# Editing a helical minibinder against a Rhodospirillales GFA family protein

The surface covered by the binder combined a short strand, a loop bearing both charged and ring-shaped side chains, and loops toward the C-terminus. It belongs to a GFA family protein from Rhodospirillales.

Target sequence: MPSAADDPPGYPEVTGHCLCRKVRYRATAAPIWVAYCHCPSCRRATGSVIAPYAGYRPQDLVFEGEAPVRYASSPDAIRQFCGTCGTPISYESPRWPDQIHLLLGSAEHLEDLKPQGHAYCEYQVPWFEVADNLPRGHGSP

Starting binder, 65 residues: GEEEEEEKYMRRILELIEEAAELGELEEVMFMFFMYMRNGISMKEAARQLSNFVKYARKAKAKKQ

The two are predicted to dock like this:
Amino acid sequence: MPSAADDPPGYPEVTGHCLCRKVRYRATAAPIWVAYCHCPSCRRATGSVIAPYAGYRPQDLVFEGEAPVRYASSPDAIRQFCGTCGTPISYESPRWPDQIHLLLGSAEHLEDLKPQGHAYCEYQVPWFEVADNLPRGHGSP
Amino acid sequence: GEEEEEEKYMRRILELIEEAAELGELEEVMFMFFMYMRNGISMKEAARQLSNFVKYARKAKAKKQ
């Protein structure tokens, strides 16, 4: 029986969907980064005190099913969510012109997409702690 | 070769880091580069992503002048 010991490591396969499953997506490559965001805008957009994201090149994230609704939260910043069930999906900003930032809450099989840092820690809710030794920074990842 | 191409992009990344420092963006670019390396991103792709960021930052600074 041939050994597969020399096979290269695979990248995590990421798929996901909104709560009602009308908006679906899949990633065709590994993310460029994975991090937590503590900023107030992300809290309001998600309803959570912390928001984990994965950054992708837009061509590496393929949307299937119904198109998400696009909301312009500032002149060039776009948030996407399911128009039927409200599940928040992604964020895009002119600060990062060739990236789409996927909210991990709608993704499946997350065990291999561990965050590698924390952004906007100046806004971290003081009663909410994350037990890790990851880098903490001010501003975006 | 492949080593020459990777070395070319590393030099480009160092130039982008210097440009970021002049724009007041050093800490953010260093954090981004660290994250890209942790995710196995090639030097070519890291250089492309950092170049896009620096280009935006330069345009934003020019608008304020």
């Amino acid at each position: 029986m041939p050994s597969a010991a020399d096979d290269p490591p695979g990248y995590p396969e990421v798929t996901g969907h909104c709560l009602c499953r009308k908006v679906r997506y899949r990633a065709t490559a590994a993310p460029i980064w994975v991090a937590y965001c503590h900023c107030p805008s992300c809290r309001r957009a998600t309803g959570s005190v912390i928001a984990p994201y994965a950054g992708y090149r837009p061509q590496d994230l393929v949307f299937e099913g119904e198109a998400p609704v696009r909301y312009a939260s500032s002149p060039d910043a776009i948030r996407q969510f399911c128009g039927t069930c409200g599940t928040p999906i992604s964020y895009e900003s002119p600060r990062w012109p060739d990236q789409i930032h996927l909210l991990l809450g709608s993704a499946e099989h997350l065990e291999d997409l561990k965050p590698q840092g924390h952004a906007y820690c100046e806004y971290q809710v003081p009663w909410f702690e994350v037990a890790d030794n990851l880098p903490r920074g001010h501003g975006s990842p | 070769g492949e080593e020459e191409e990777e070395e070319k992009y590393m030099r480009r990344i160092l130039e982008l880091i210097e440009e970021a420092a002049e724009l007041g963006e050093l800490e953010e670019v260093m954090f981004m580069f660290f994250m890209y390396m942790r995710n196995g991103i090639s030097m070519k792709e890291a250089a492309r992503q950092l170049s896009n960021f620096v280009k935006y930052a330069r345009k934003a600074k020019a608008k304020k002048q």

Binder helix 2 lay against target I32, W33, W96, Q116 and P135, while helix 3 followed the target loop from P94 to Q99. All structures and binding outcomes here were computed, and none was measured. Each mutant was built from and compared with the best design so far, called the reference. Edited positions always belong to the binder.

## 1. Y56F

Y56F, in helix 3, was predicted to be tolerated. Phenylalanine rested against target P94 and R95 just as tyrosine had, suggesting that the hydroxyl added little here. The starting design remained the reference.

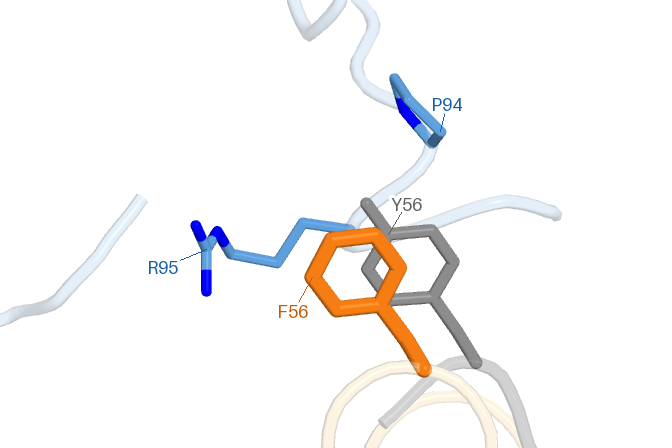
Y56F beside target P94 and R95, with the old side chain gray, the new one orange and target residues blue. The close-ups each come from a single predicted structure, whose polar contacts are dashed; some don't hold up in repeat predictions, and the text doesn't count them.

## 2. E28W and Y36N

With E28W and Y36N in helix 2, computed binding went down, and the mutant was dropped. E28 had formed a salt bridge with target R95, while Y36 had covered target I32 and W33 and hydrogen-bonded to Q99. The mutant could not be placed reliably, so its contacts are unknown. Losing the charge, adding bulk or removing the tyrosine ring could each have contributed.

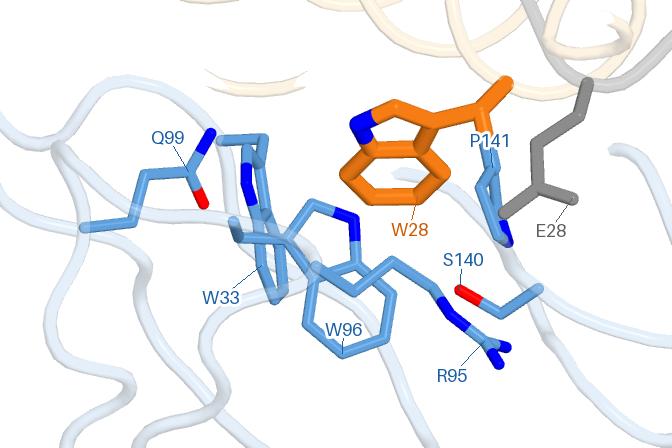
E28W with target W33, R95, W96, Q99, S140 and P141.

## 3. I41L

I41L, in the loop between helices 2 and 3, left computed binding about level. Both isomers touched target I32, and binder M35 picked up target V34. The branching of this hydrophobic side chain seemed unimportant, and the reference stayed.

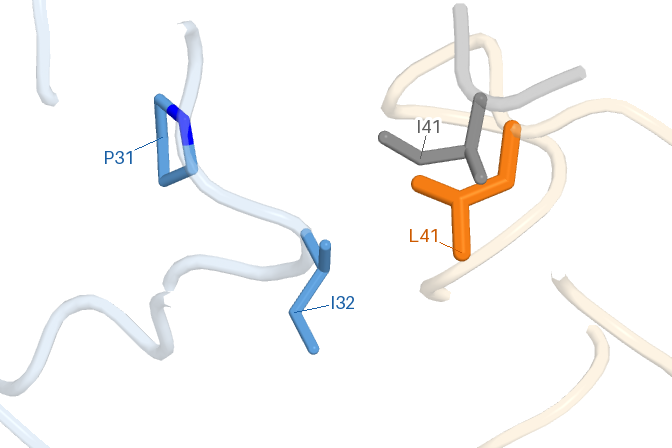
I41L next to target P31 and I32.

## 4. E28Q

E28Q was predicted to be neutral and was not kept. Glutamine gave up the salt bridge to target R95, instead touching G139 and hydrogen-bonding to the S140 backbone. Binder M32 and F53 lost target W96, while M32 and M35 gained P141, and binder F31 gained A119. The new contacts may have offset the lost ones.

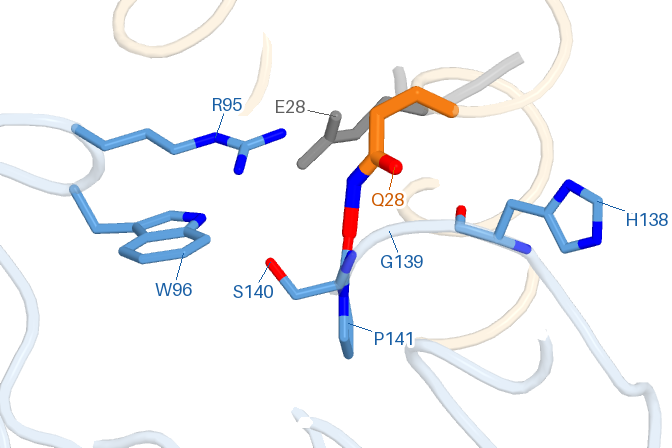
E28Q among target R95, W96 and H138 to P141.

## 5. F34L

The helix 2 mutant F34L was predicted to bind far more tightly and became the reference. Leucine met target P135, as phenylalanine had, but its neighbors changed: binder F31 gained target A119 and G137, and binder M35 reached P135. The smaller side chain probably let this face of the helix settle more closely against the target loops.

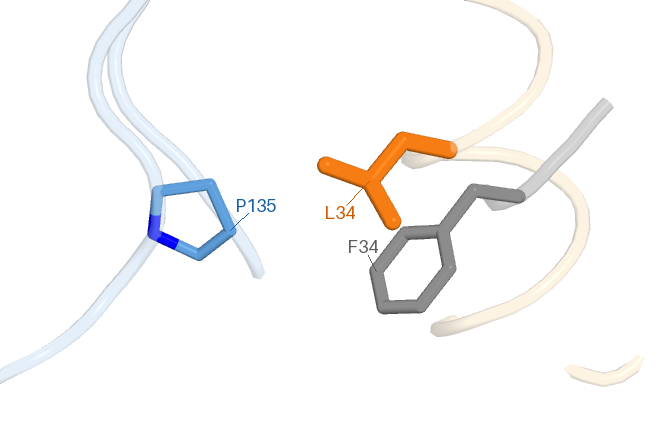
F34L against target P135.

## 6. N39L

N39L, late in helix 2, was predicted to be tolerated. Asparagine had hydrogen-bonded to the backbone of target P31 and I32 and touched I32 and W33. Leucine cannot make those bonds, but it lay along P31 to V34, and binder F31 gained target A35 and G117. Nonpolar contact apparently made up the difference. The reference kept N39.

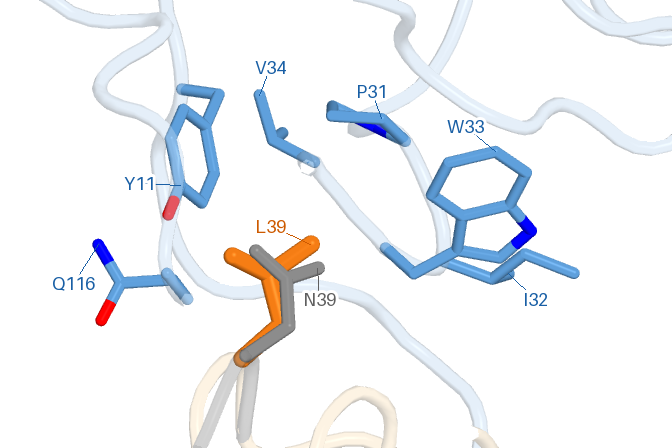
N39L with target Y11, P31 to V34 and Q116.

## 7. M32A and Y36I

Combining M32A and Y36I in helix 2 was predicted to be very damaging, so neither was retained. M32 had only grazed target W33 in this reference, and alanine touched W96. Isoleucine at 36 kept target I32 but lost W33 and the hydrogen bond to Q99. Binder M35 exchanged target P135 for A35, and binder E45 paired with target R57. Removing the tyrosine is a plausible cause, although the edits were not separated.

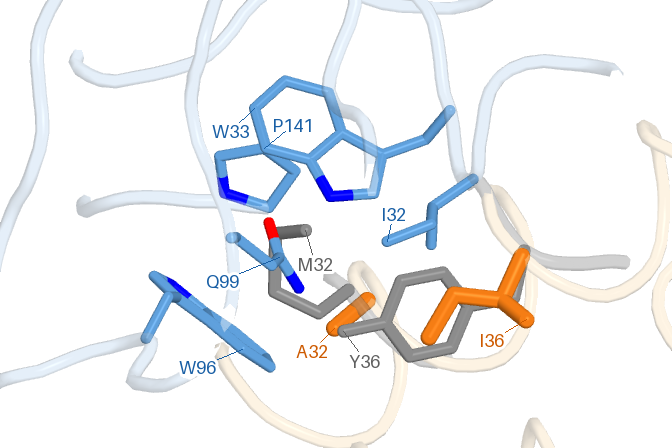
Y36I and M32A with target I32, W33, W96, Q99 and P141.

## 8. E27D and E28P

Computed binding fell sharply with E27D and E28P, and the reference stood. Before and after, position 27 merely brushed target H138, and position 28 brushed R95, W96 and S140. Binder M35 lost target P135, while binder F31 gained A35 and G117. These contacts explain little. Proline lacks a backbone NH and aspartate favors helices less than glutamate, so helix 2 itself may have suffered.

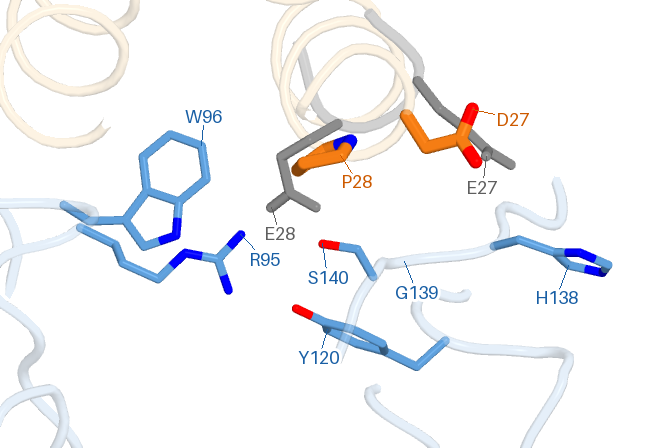
E28P and E27D near target R95, W96, Y120 and H138 to S140.

## 9. F31S and N39W

The mutant carrying F31S and N39W was expected to be a much weaker binder and was discarded. F31 had nestled against target H118, A119 and G137, whereas serine hardly reached S140. Tryptophan at 39 gave up the bonds to the P31 and I32 backbone, contacting target W33, A35, Q116, G117 and P141 instead.

The whole binder shifted. Despite new contacts from binder I41 and E45, its L34 left target P135 and its M35 left Q116 and G117. Removing one ring and adding a larger one elsewhere probably upset the fit.

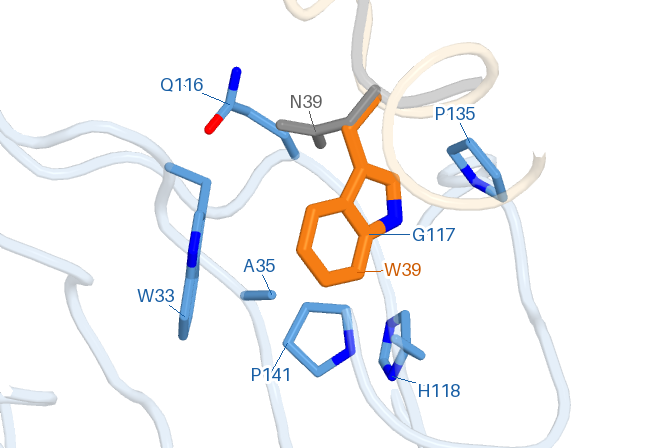
N39W with target W33, A35, Q116 to H118, P135 and P141, the old binder overlaid on the new pose.

## 10. I41T

I41T was predicted to be advantageous and was carried forward alongside F34L. Isoleucine had leaned on target I32, while threonine hydrogen-bonded to that residue's backbone. Since leucine had made no difference here, the site appeared to reward a polar partner for the backbone. Farther away, binder Y56 lost a hydrogen bond to target D76.

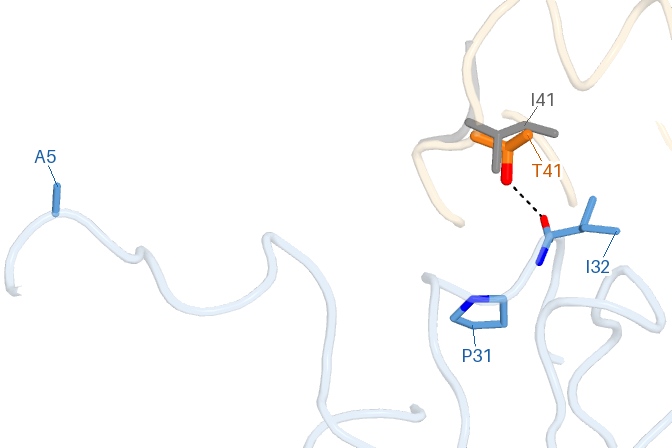
I41T with target A5, P31 and I32.

## 11. L34F and Y56L

With L34F and Y56L, the binder was predicted to bind far more weakly, leaving the reference unchanged. Phenylalanine still touched target P135, but binder F31 lost H118 and A119. Leucine at 56 kept target R95 and traded P94 for P97. Binder E25 also lost its salt bridge to R95, and binder M35 gained P141. Undoing F34L likely explains much of the drop, though Y56L may have added to it.

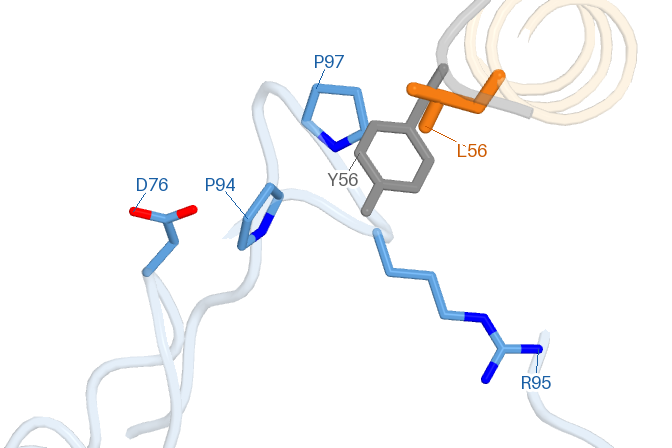
Y56L with target D76, P94, R95 and P97.

## 12. F53Y and Y56H

Computed binding went up with F53Y and Y56H in helix 3, and both joined the reference. F53 had contacted target R95; tyrosine kept that contact, hydrogen-bonded to R95 and reached W96. Histidine preserved the contacts of Y56 with target P94 and R95, although binder E25 lost its salt bridge to R95. The new hydroxyl offers an appealing explanation, but neither edit was tried alone.

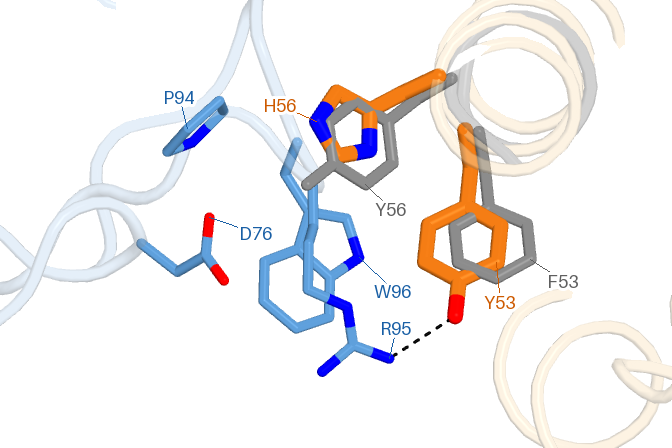
F53Y and Y56H with target D76, P94, R95 and W96.

## 13. Q49N

Q49N, in helix 3, was predicted to be damaging and was set aside. Both amides touched target I32 and hydrogen-bonded to Q99, but only glutamine also lay snugly against Q99. Asparagine is one methylene shorter, so it probably kept the bond while filling the space less well.

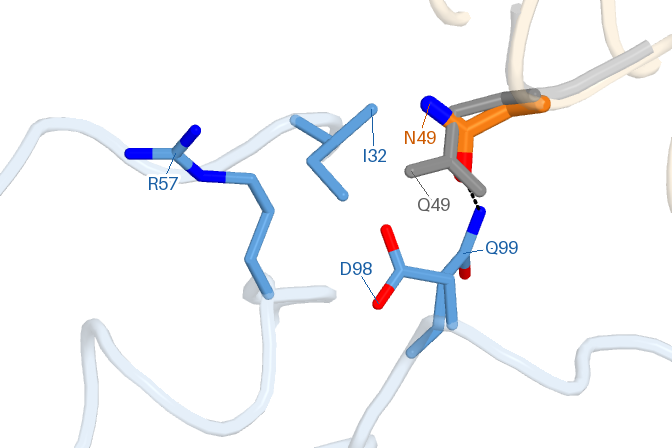
Q49N among target I32, R57, D98 and Q99.

## 14. F31W and T41S

F31W together with T41S was expected to give a weaker binder, and the reference held. Tryptophan retained target H118, P135 and G137, lost A119, and added R136, P141 and a hydrogen bond to the S140 backbone. Serine kept the bond to the target I32 backbone, while binder R38 lost one to target Q116. The larger ring may have fitted less well, or the threonine methyl may have mattered.

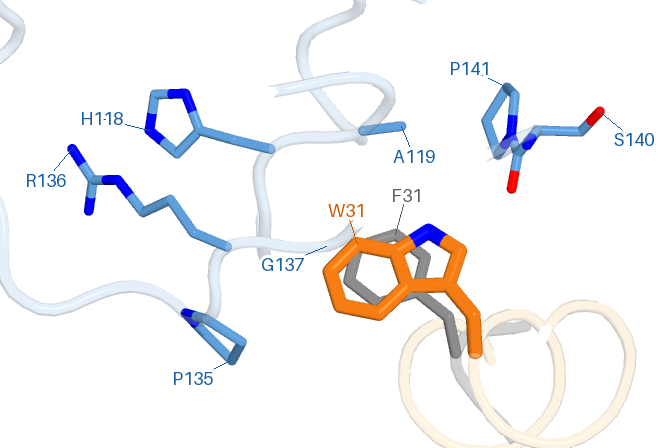
F31W with target H118, A119, P135 to G137, S140 and P141.

## 15. F31W and N39A

Pairing F31W with N39A lowered computed binding, so this mutant was not adopted. Tryptophan kept the target contacts of phenylalanine and added G117 and R136. Alanine lost the bonds to the target P31 and I32 backbone and, unlike leucine earlier, offered little surface in return. Binder T41 gained side-chain contact with I32, but binder Y53 lost its bond to R95. Either edit could be responsible, and the wider contact of tryptophan did not deliver a net gain.

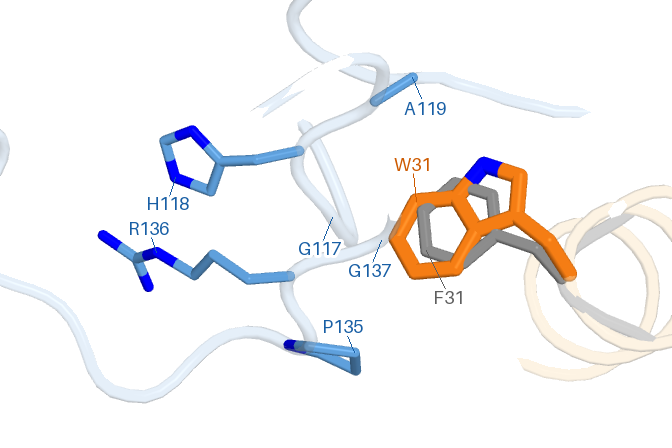
F31W with target G117 to A119 and P135 to R136 and G137.

## 16. E2K and R48K

E2K and R48K together were predicted to be tolerated, and the reference was unchanged. Position 2, in helix 1, made no lasting target contact with either charge. Lysine at 48, in helix 3, reproduced both the salt bridge to target D98 and the proximity to the like-charged R57. Binder Q49 gained a hydrogen bond to D98, without an evident net benefit.

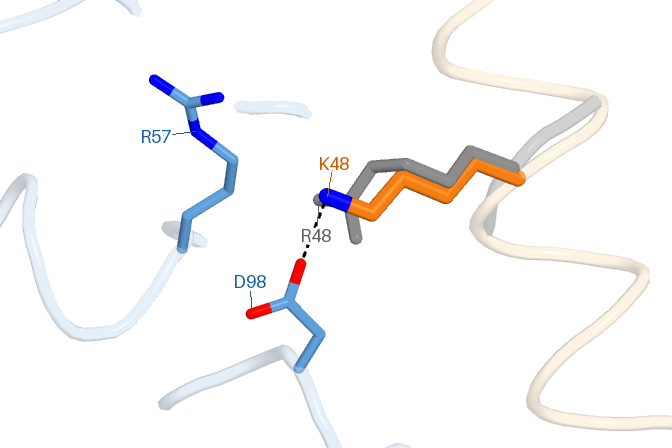
R48K with target R57 and D98.

## What this target wants from a binder

The best design was mutant 12, carrying F34L, I41T, F53Y and Y56H. It was predicted to bind far more tightly than the starting design, with a confidently modelled interface.

Final sequence: GEEEEEEKYMRRILELIEEAAELGELEEVMFMFLMYMRNGTSMKEAARQLSNYVKHARKAKAKKQ

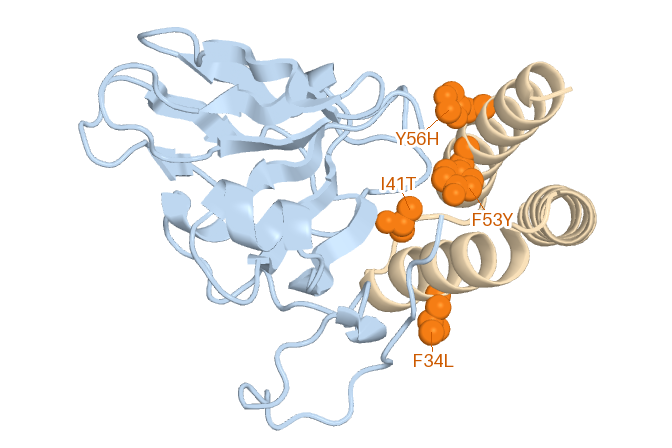
The final complex, with the target pale blue, the binder pale orange and side chains that differ from the start as orange spheres.

The predictions favored a close nonpolar fit around target P135. Leucine rather than phenylalanine at binder position 34 gave the clearest gain, alongside F31 against target H118, A119, P135 and G137, and M35 against Q116, G117 and P135. Binder R38 added hydrogen bonds to Q116.

Around target I32 and W33, they favored retaining binder Y36 and the full-length Q49, both bonded to target Q99, and placing threonine at 41 to engage the I32 backbone. Position 39 accepted either a hydrogen-bonding asparagine or a space-filling leucine.

Along target P94 to D98, the favored pair was binder Y53 and H56, with N52 against P97 and a positive residue at 48 facing D98. Binder M32 met target W96, and E28 paired with R95, though glutamine was tolerated there in the starting design.

The predictions argued against shortening Q49 or restoring F34. More tentatively, because these edits came in pairs, they disfavored proline within helix 2, removal of the Y36 ring, serine or tryptophan at 31, and alanine or tryptophan at 39.